Biochemist: The target is phosphoribosylformylglycinamidine synthase subunit PurS from Synechococcus sp. TMED19.

Target sequence: MARFHARVQVQLRPSVLDPAGEATRAAAAGLGVEGLQTLRIGKAVELSLDADSEDLAREQVQLLCARLLANPVTENWTMSLEEQKA

Starting minibinder sequence: SALRRKFQRILERYIAQNTRLIEEYRRENGLEDDDEEYIIILAHFRAYIETFLGYAAFFLAIFQ

Co-folded model of the target and the binder:
């Protein structure tokens, strides 16, 4: 049993409208930042879990990403996994 | 206000696009109304609307 740290990035697919990003871009113009061509807001998720192996830890994090953390209809995700030392 | 109407139109476009994409995904994957995957997809859709409304309310308070 070892402890693992995972970092997950979830973002909307490029073809999917990001209303929060558009609202933020509009607000930035109010601050004088007028050259923003794009602004996209995503989710950063950090977690730790105990697992018997790195392969099992990866499978479990991938399950979370695919079934819970990301909307499979609109989002892509990437992950990294690192074993934490005691 | 002009900013509020812009945010309303952005939300309308999001709902229309996502409703269409969710229905297409449901058909392609054979999801029924009680399938856990479909329930989670709908929860994501609703949660993002709440997130957007938070951004919108915050920016309107700053710039209106």
């Amino acid at each position: 049993m070892a402890r693992f740290h995972a970092r997950v990035q979830v973002q909307l697919r490029p073809s999917v409208l990001d209303p929060a990003g558009e609202a933020t871009r509009a607000a930035a113009a109010g601050l004088g930042v007028e050259g923003l061509q794009t602004l996209r807001i995503g989710k950063a998720v950090e977690l730790s879990l105990d697992a018997d192996s790195e392969d099992l830890a990866r499978e479990q994090v991938q399950l979370l990403c695919a079934r819970l953390l990301a909307n499979p209809v609109t989002e892509n995700w990437t992950m990294s996994l690192e074993e934490q030392k005691a | 206000s002009a900013l509020r109407r812009k945010f309303q139109r952005i939300l309308e476009r999001y709902i229309a696009q996502n409703t269409r994409l969710i229905e297409e995904y449901r058909r392609e994957n054979g999801l029924e109304d009680d399938d856990e995957e479909y329930i989670i997809i709908l929860a994501h859709f609703r949660a993002y609307i709440e997130t957007f409304l938070g951004y919108a309310a915050f920016f309107l308070a700053i710039f209106q």

Structural biologist: All structures and outcomes here are computed predictions, not measurements.

Biochemist: How would His44Val change the binder's engagement with the target?

Structural biologist: It weakens predicted engagement, so the starting design remains our reference, the best so far. His44, on the binder's second helix, hydrogen-bonds to the backbone of target Leu68 and rests against Ala70 and Asn71. Valine's side chain cannot make that bond, a plausible cause, although this candidate has no reliable pose to inspect.

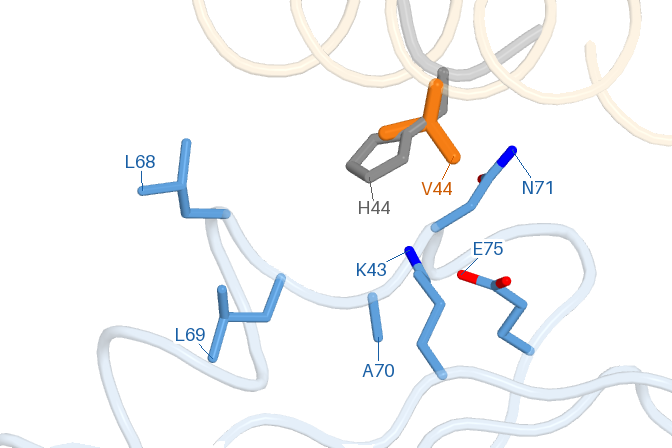
His44Val laid onto the earlier design's pose, with the old side chain gray, the new one orange and target residues, including Leu68, Ala70 and Asn71, blue. Only one of the repeated predictions is pictured each time, with dashes for its possible hydrogen bonds; a bond that most other predictions lack is treated as absent in the text.

Biochemist: Does Asn18Pro improve affinity?

Structural biologist: No, predicted affinity drops, and the reference stands. Asn18, on the binder's first helix, only grazes target Val16 and Thr74. The candidate cannot be placed with confidence, but proline lacks a backbone amide hydrogen, so I suspect it disrupts the helix.

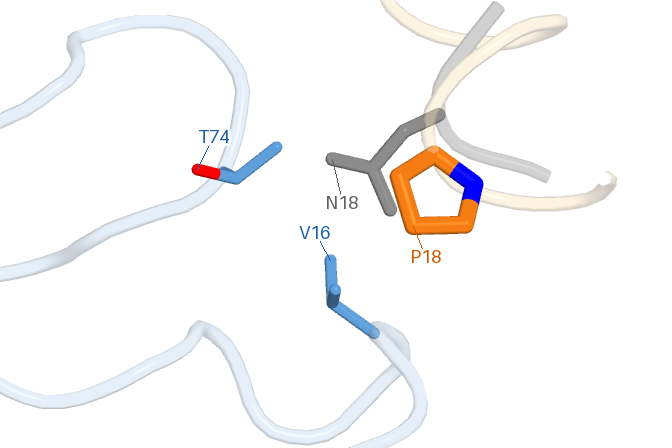
Asn18Pro beside target Val16 and Thr74.

Biochemist: Is Tyr48Gln worth pursuing for binding?

Structural biologist: Yes, it is predicted to bind far better and becomes the reference. On the second helix, tyrosine hydrogen-bonds to target Asp18 and the backbone of Ala20, and leans on Pro19. Glutamine keeps only the Pro19 contact, while binder Phe52 gains contact with target Ala23. Perhaps removing the bulky ring lets the helix settle better, outweighing the lost hydrogen bonds.

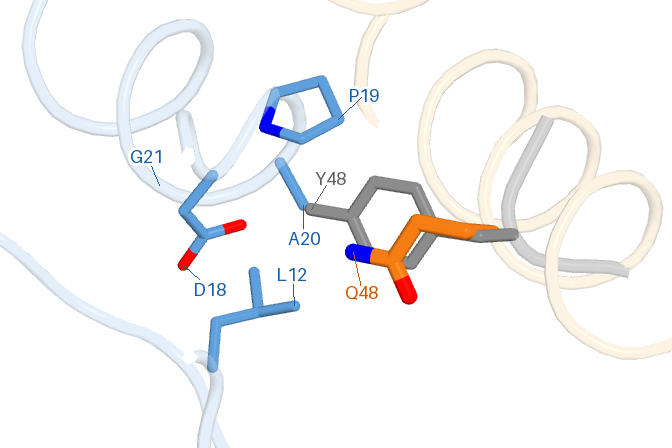
Tyr48Gln with target Asp18, Pro19 and Ala20.

Biochemist: Is Ile40Asp + Phe52Trp + Tyr55Phe an improvement or a regression?

Structural biologist: A large predicted regression, so it is dropped. In the reference's second helix, Ile40 brushes target Arg67, Phe52 covers target Pro19 and Ala23, and Tyr55 meets target Ala20 and Ile41. Tryptophan might crowd that close fit, but with no trustworthy pose and three simultaneous changes, I cannot assign blame.

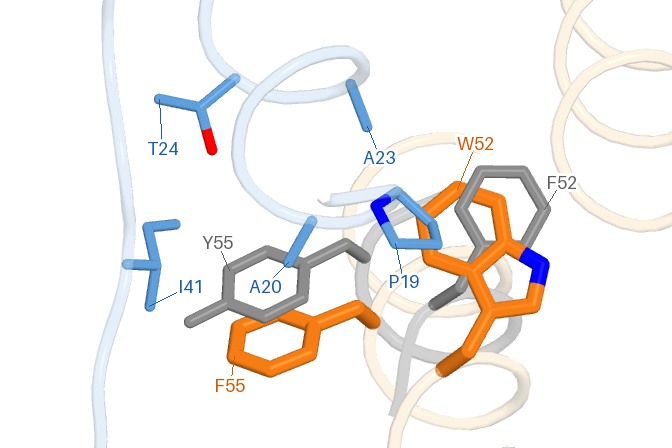
Phe52Trp + Tyr55Phe with target Pro19, Ala20, Ala23 and Ile41.

Biochemist: What does Lys6Thr do to engagement?

Structural biologist: It strengthens modelled engagement and joins Tyr48Gln in the reference. Lysine on the first helix lies against target Ala26, whereas threonine hardly reaches it. Removing a long, charged side chain from beside a nonpolar residue may help, but the contacts alone don't explain the gain.

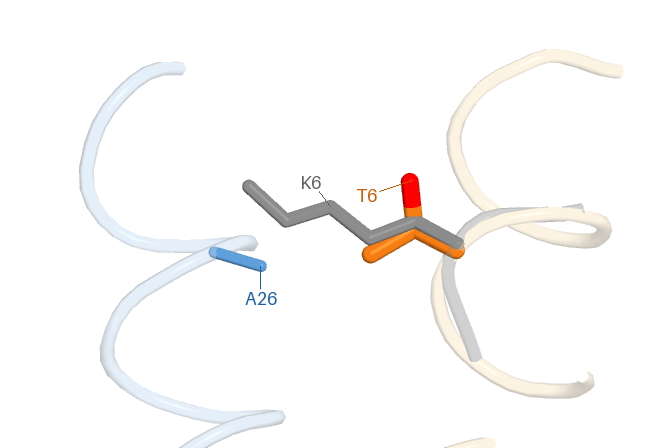
Lys6Thr beside target Ala26.

Biochemist: Does affinity rise with Thr6Asn + Gln48Glu + Phe59Trp?

Structural biologist: No, predicted affinity falls sharply, and none is kept. Binder position 6 still skims target Ala26. Gln48 lightly touches target Leu12 in the current reference, while glutamate there sits near target Glu75, where like charges may repel. On the second helix, Trp59 keeps phenylalanine's contacts with target Thr24 and Ala27 but loses Ala23. Either effect could contribute.

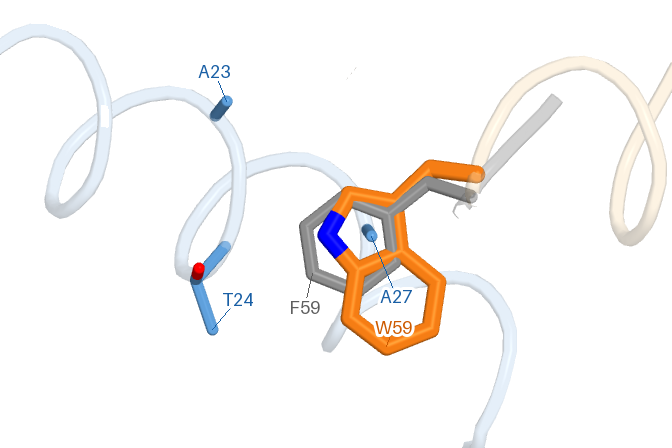
Phe59Trp with target Ala23, Thr24 and Ala27.

Biochemist: Is His44Asn + Gln48Arg + Phe63Leu a candidate to pursue?

Structural biologist: No, it is expected to bind far worse, so the reference holds. Arg48 meets target Leu12 and forms a salt bridge with Glu75, and binder Ile41 gains target Asn71. However, Asn44 loses target Leu68 and Ala70, keeping only Asn71. Leu63, at the second helix's end, retains target Ala27 and Leu31 but loses Gly30. A new salt bridge evidently doesn't guarantee a net gain.

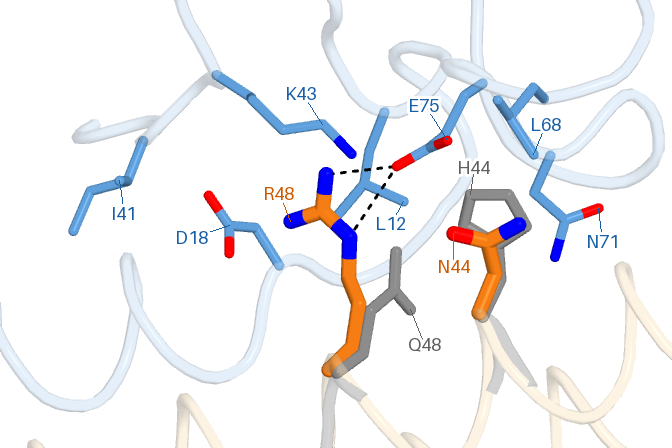
His44Asn + Gln48Arg with target Leu12, Leu68, Asn71 and Glu75.

Biochemist: Is Phe7Tyr + Gln17Tyr + Phe45Trp a step forward or back?

Structural biologist: A long step back in predicted binding, and it is discarded. On the first helix, Tyr7 keeps contact with target Ala23 and adds a hydrogen bond to its backbone. Binder Gln17 bonds to the backbone of target Ser15 and Leu17; tyrosine keeps the Ser15 bond and lies against Val16. Position 45, on the second helix, grazes target Asn71 either way. Glutamine's amide, both donor and acceptor, may suit that target loop better, though its effect isn't isolated.

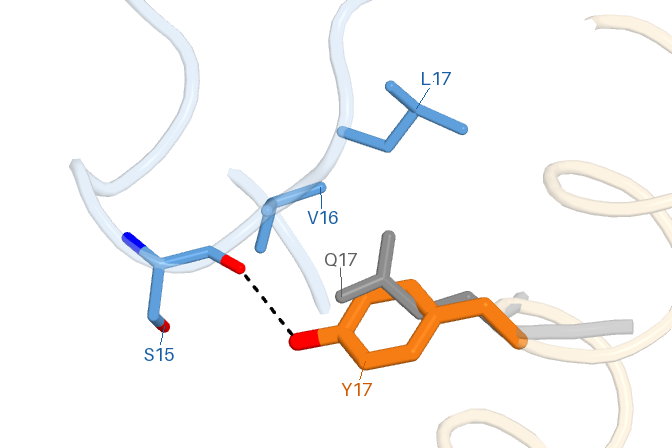
Gln17Tyr with target Ser15, Val16 and Leu17.

Biochemist: How would Leu21Val + Ile40Thr + Phe59Leu affect engagement?

Structural biologist: It greatly weakens predicted engagement, so the reference stays. On the first helix, Leu21 skims target Val16, Val73 and Thr74, while valine settles against Val73. Position 40 still brushes target Arg67. Leu59 holds target Ala23 but loses Thr24 and Ala27, and binder Tyr25 loses target Pro72.

There are gains too: binder Ile10 meets target Ala23, binder His44 presses against target Leu68, and binder Gln48 hydrogen-bonds to target Glu75. The lost aromatic coverage may outweigh them, but no single change is proven responsible.

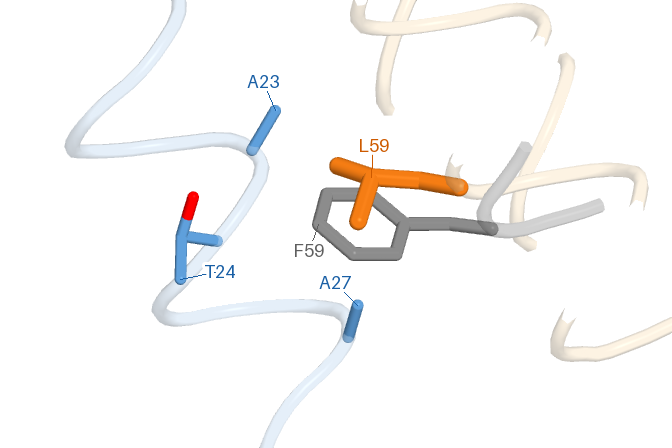
Phe59Leu with target Ala23, Thr24 and Ala27.

Biochemist: Can you tell me whether Ile15Met improves affinity?

Structural biologist: Predicted affinity is about steady, so it isn't adopted. Neither side chain at this first-helix position makes lasting contact with the target. Binder Ile10 gains target Ala23, without apparent benefit.

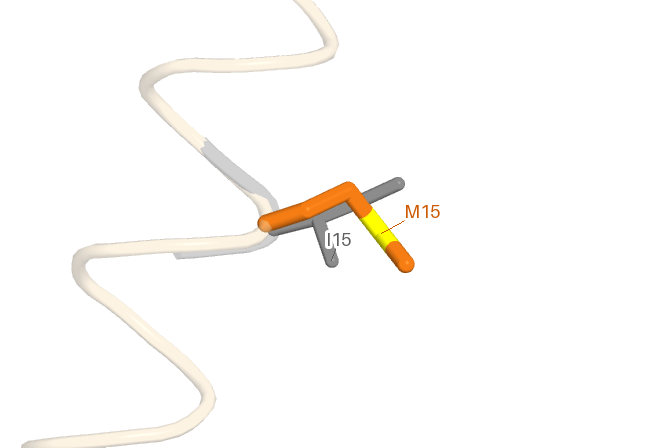
Ile15Met, with no target residue close enough to draw.

Biochemist: Is Asp33Glu worth pursuing?

Structural biologist: Not for binding, which is essentially unchanged in the prediction, so Asp33 stays. It sits in a binder loop, and glutamate preserves the charge. Neither residue steadily engages the target.

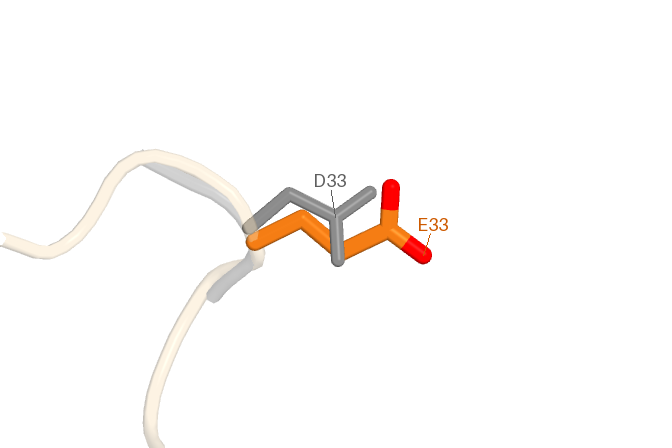
Asp33Glu, with no target residue within drawing range.

Biochemist: Is Ile10Gly + Tyr25Phe + Phe45Leu an improvement or a regression over the reference?

Structural biologist: A large regression in computed binding, and nothing carries forward. In the reference, first-helix Ile10 contacts target Pro19 and Glu22, Tyr25 on the same helix covers target Pro72 and Val73, and Phe45 grazes target Asn71. Glycine removes a side chain and may loosen the helix, while the other changes remove a hydroxyl and a ring. The candidate's pose is uncertain, and their effects can't be separated.

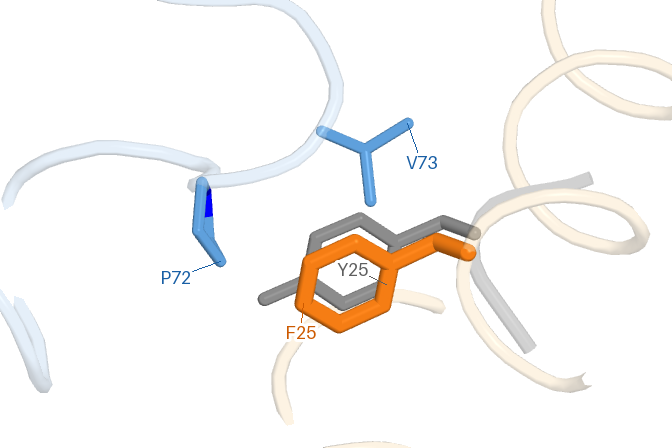
Tyr25Phe with target Pro72 and Val73.

Biochemist: How does Phe7Leu + Glu36Asp + Phe63Trp alter engagement?

Structural biologist: It weakens modelled engagement and is set aside. Leu7 still meets target Ala23. On the second helix, Asp36 loses glutamate's faint touch on target Arg67. Trp63 retains target Ala27, Gly30 and Leu31 and adds a hydrogen bond to the Ala27 backbone. With so little lost, the contacts don't explain the decline.

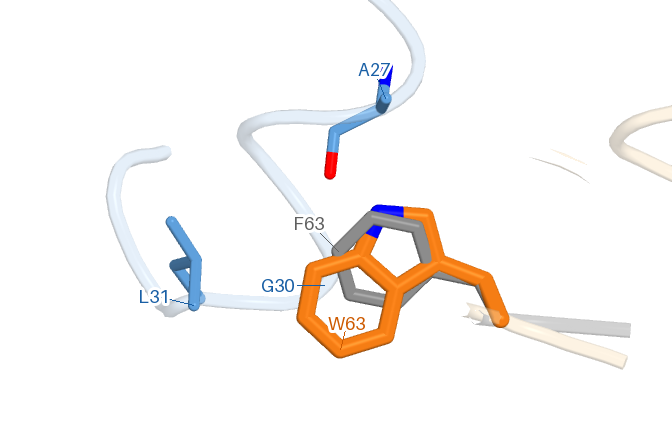
Phe63Trp with target Ala27, Gly30 and Leu31.

Biochemist: Does Arg4Leu raise affinity?

Structural biologist: No, expected affinity is about the same, and Arg4 stays. Neither residue, early in the first helix, has a stable target contact, which probably explains why losing the charge matters little.

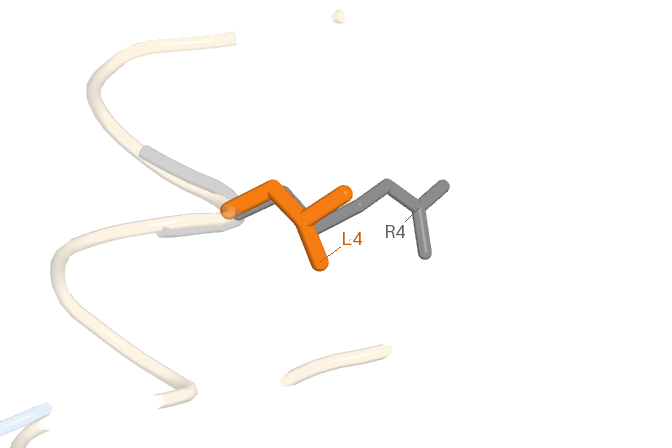
Arg4Leu, with no target residue near enough to show.

Biochemist: Is His44Asn on its own worth pursuing?

Structural biologist: No, it is predicted to bind far worse, so histidine stays. Asparagine again keeps target Asn71 but loses Ala70 and the hydrogen bond to the Leu68 backbone. This time the change is isolated. Taken with valine, it suggests that the site needs histidine's reach and ring shape, and that polarity alone is insufficient.

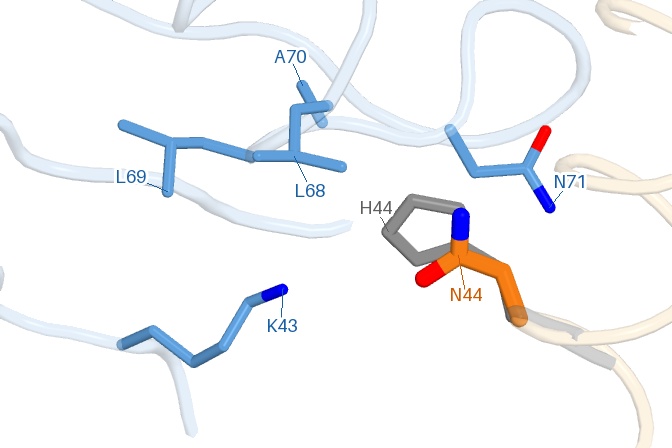
His44Asn with target Leu68, Ala70 and Asn71.

Biochemist: Does Ala2Ser + Gln8Glu + Asn18Thr come out ahead of the reference or behind?

Structural biologist: Ahead in predicted binding, and all three changes enter the reference. They lie on the first helix. Positions 2 and 8 have no steady target contact before or after, and Thr18 gives up asparagine's light touch on target Val16 and Thr74. Meanwhile, binder Phe45 now nestles against target Asn71, Val73 and Thr74. The benefit may therefore be indirect, and no one change can take the credit.

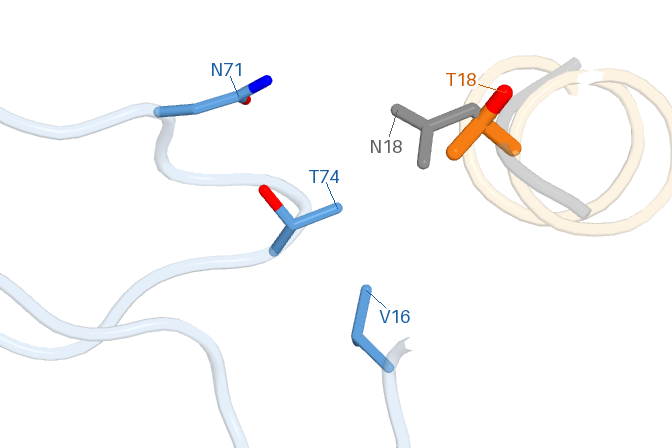
Asn18Thr with target Val16, Asn71 and Thr74.

Biochemist: How would Gln48Asn change engagement?

Structural biologist: It weakens predicted engagement greatly, so glutamine stays. In this reference Gln48 just reaches target Asp18 and Pro19, while asparagine, one methylene shorter, makes no steady contact. Binder Tyr14 also loses target Leu17, and binder Phe45 loses target Asn71 and Val73. Smaller is thus not simply better here: glutamine may be slim enough to fit yet long enough to support the surrounding interface.

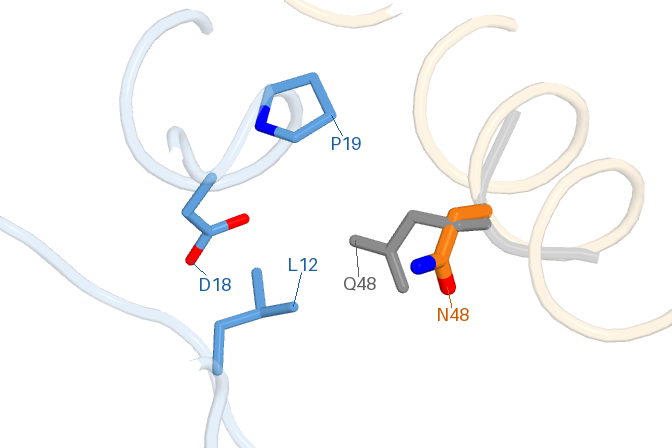
Gln48Asn with target Leu12, Asp18 and Pro19.

Biochemist: Which design is best overall?

Structural biologist: The one carrying Ala2Ser + Lys6Thr + Gln8Glu + Asn18Thr + Tyr48Gln. It is predicted to bind far better than the start, with a confidently modelled interface.

Final sequence: SSLRRTFERILERYIAQTTRLIEEYRRENGLEDDDEEYIIILAHFRAQIETFLGYAAFFLAIFQ

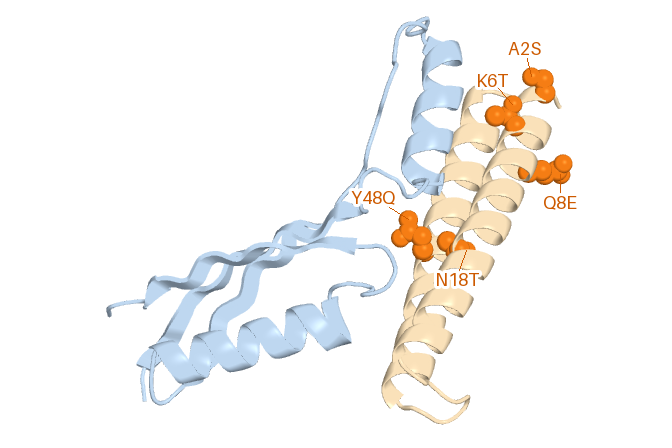
The whole final complex, with the target pale blue, the binder pale orange and side chains that differ from the start as orange spheres.

Biochemist: What does this target want from a binder?

Structural biologist: The predictions favor broad nonpolar coverage of the target's helical surface from Pro19 to Leu31, where small residues leave room for large side chains. Binder Leu3, Phe7, Ile10 and Tyr14 supply it from the first helix, and aromatic Phe52, Tyr55, Phe59 and Phe63 from the second. Binder Tyr25, Ile41 and Phe45 similarly cover the target loop from Asn71 to Thr74.

They also favor polar side chains that reach exposed target backbone: binder Gln17 for target Ser15 and Leu17, and binder His44 for target Leu68 and Ala70. Single changes give the clearest support to histidine at binder position 44, medium-length, neutral glutamine at 48, and threonine over lysine at 6.

In the binder, they argue against proline at 18, valine or asparagine at 44, and tyrosine or asparagine at 48. Charge at 48, glycine at 10, tyrosine at 17 and resizing the interface phenylalanines also look unfavorable, though that evidence comes only from combined changes. An extra hydrogen bond or salt bridge is not enough by itself; the predictions favor keeping the backbone contacts and the aromatic coverage together.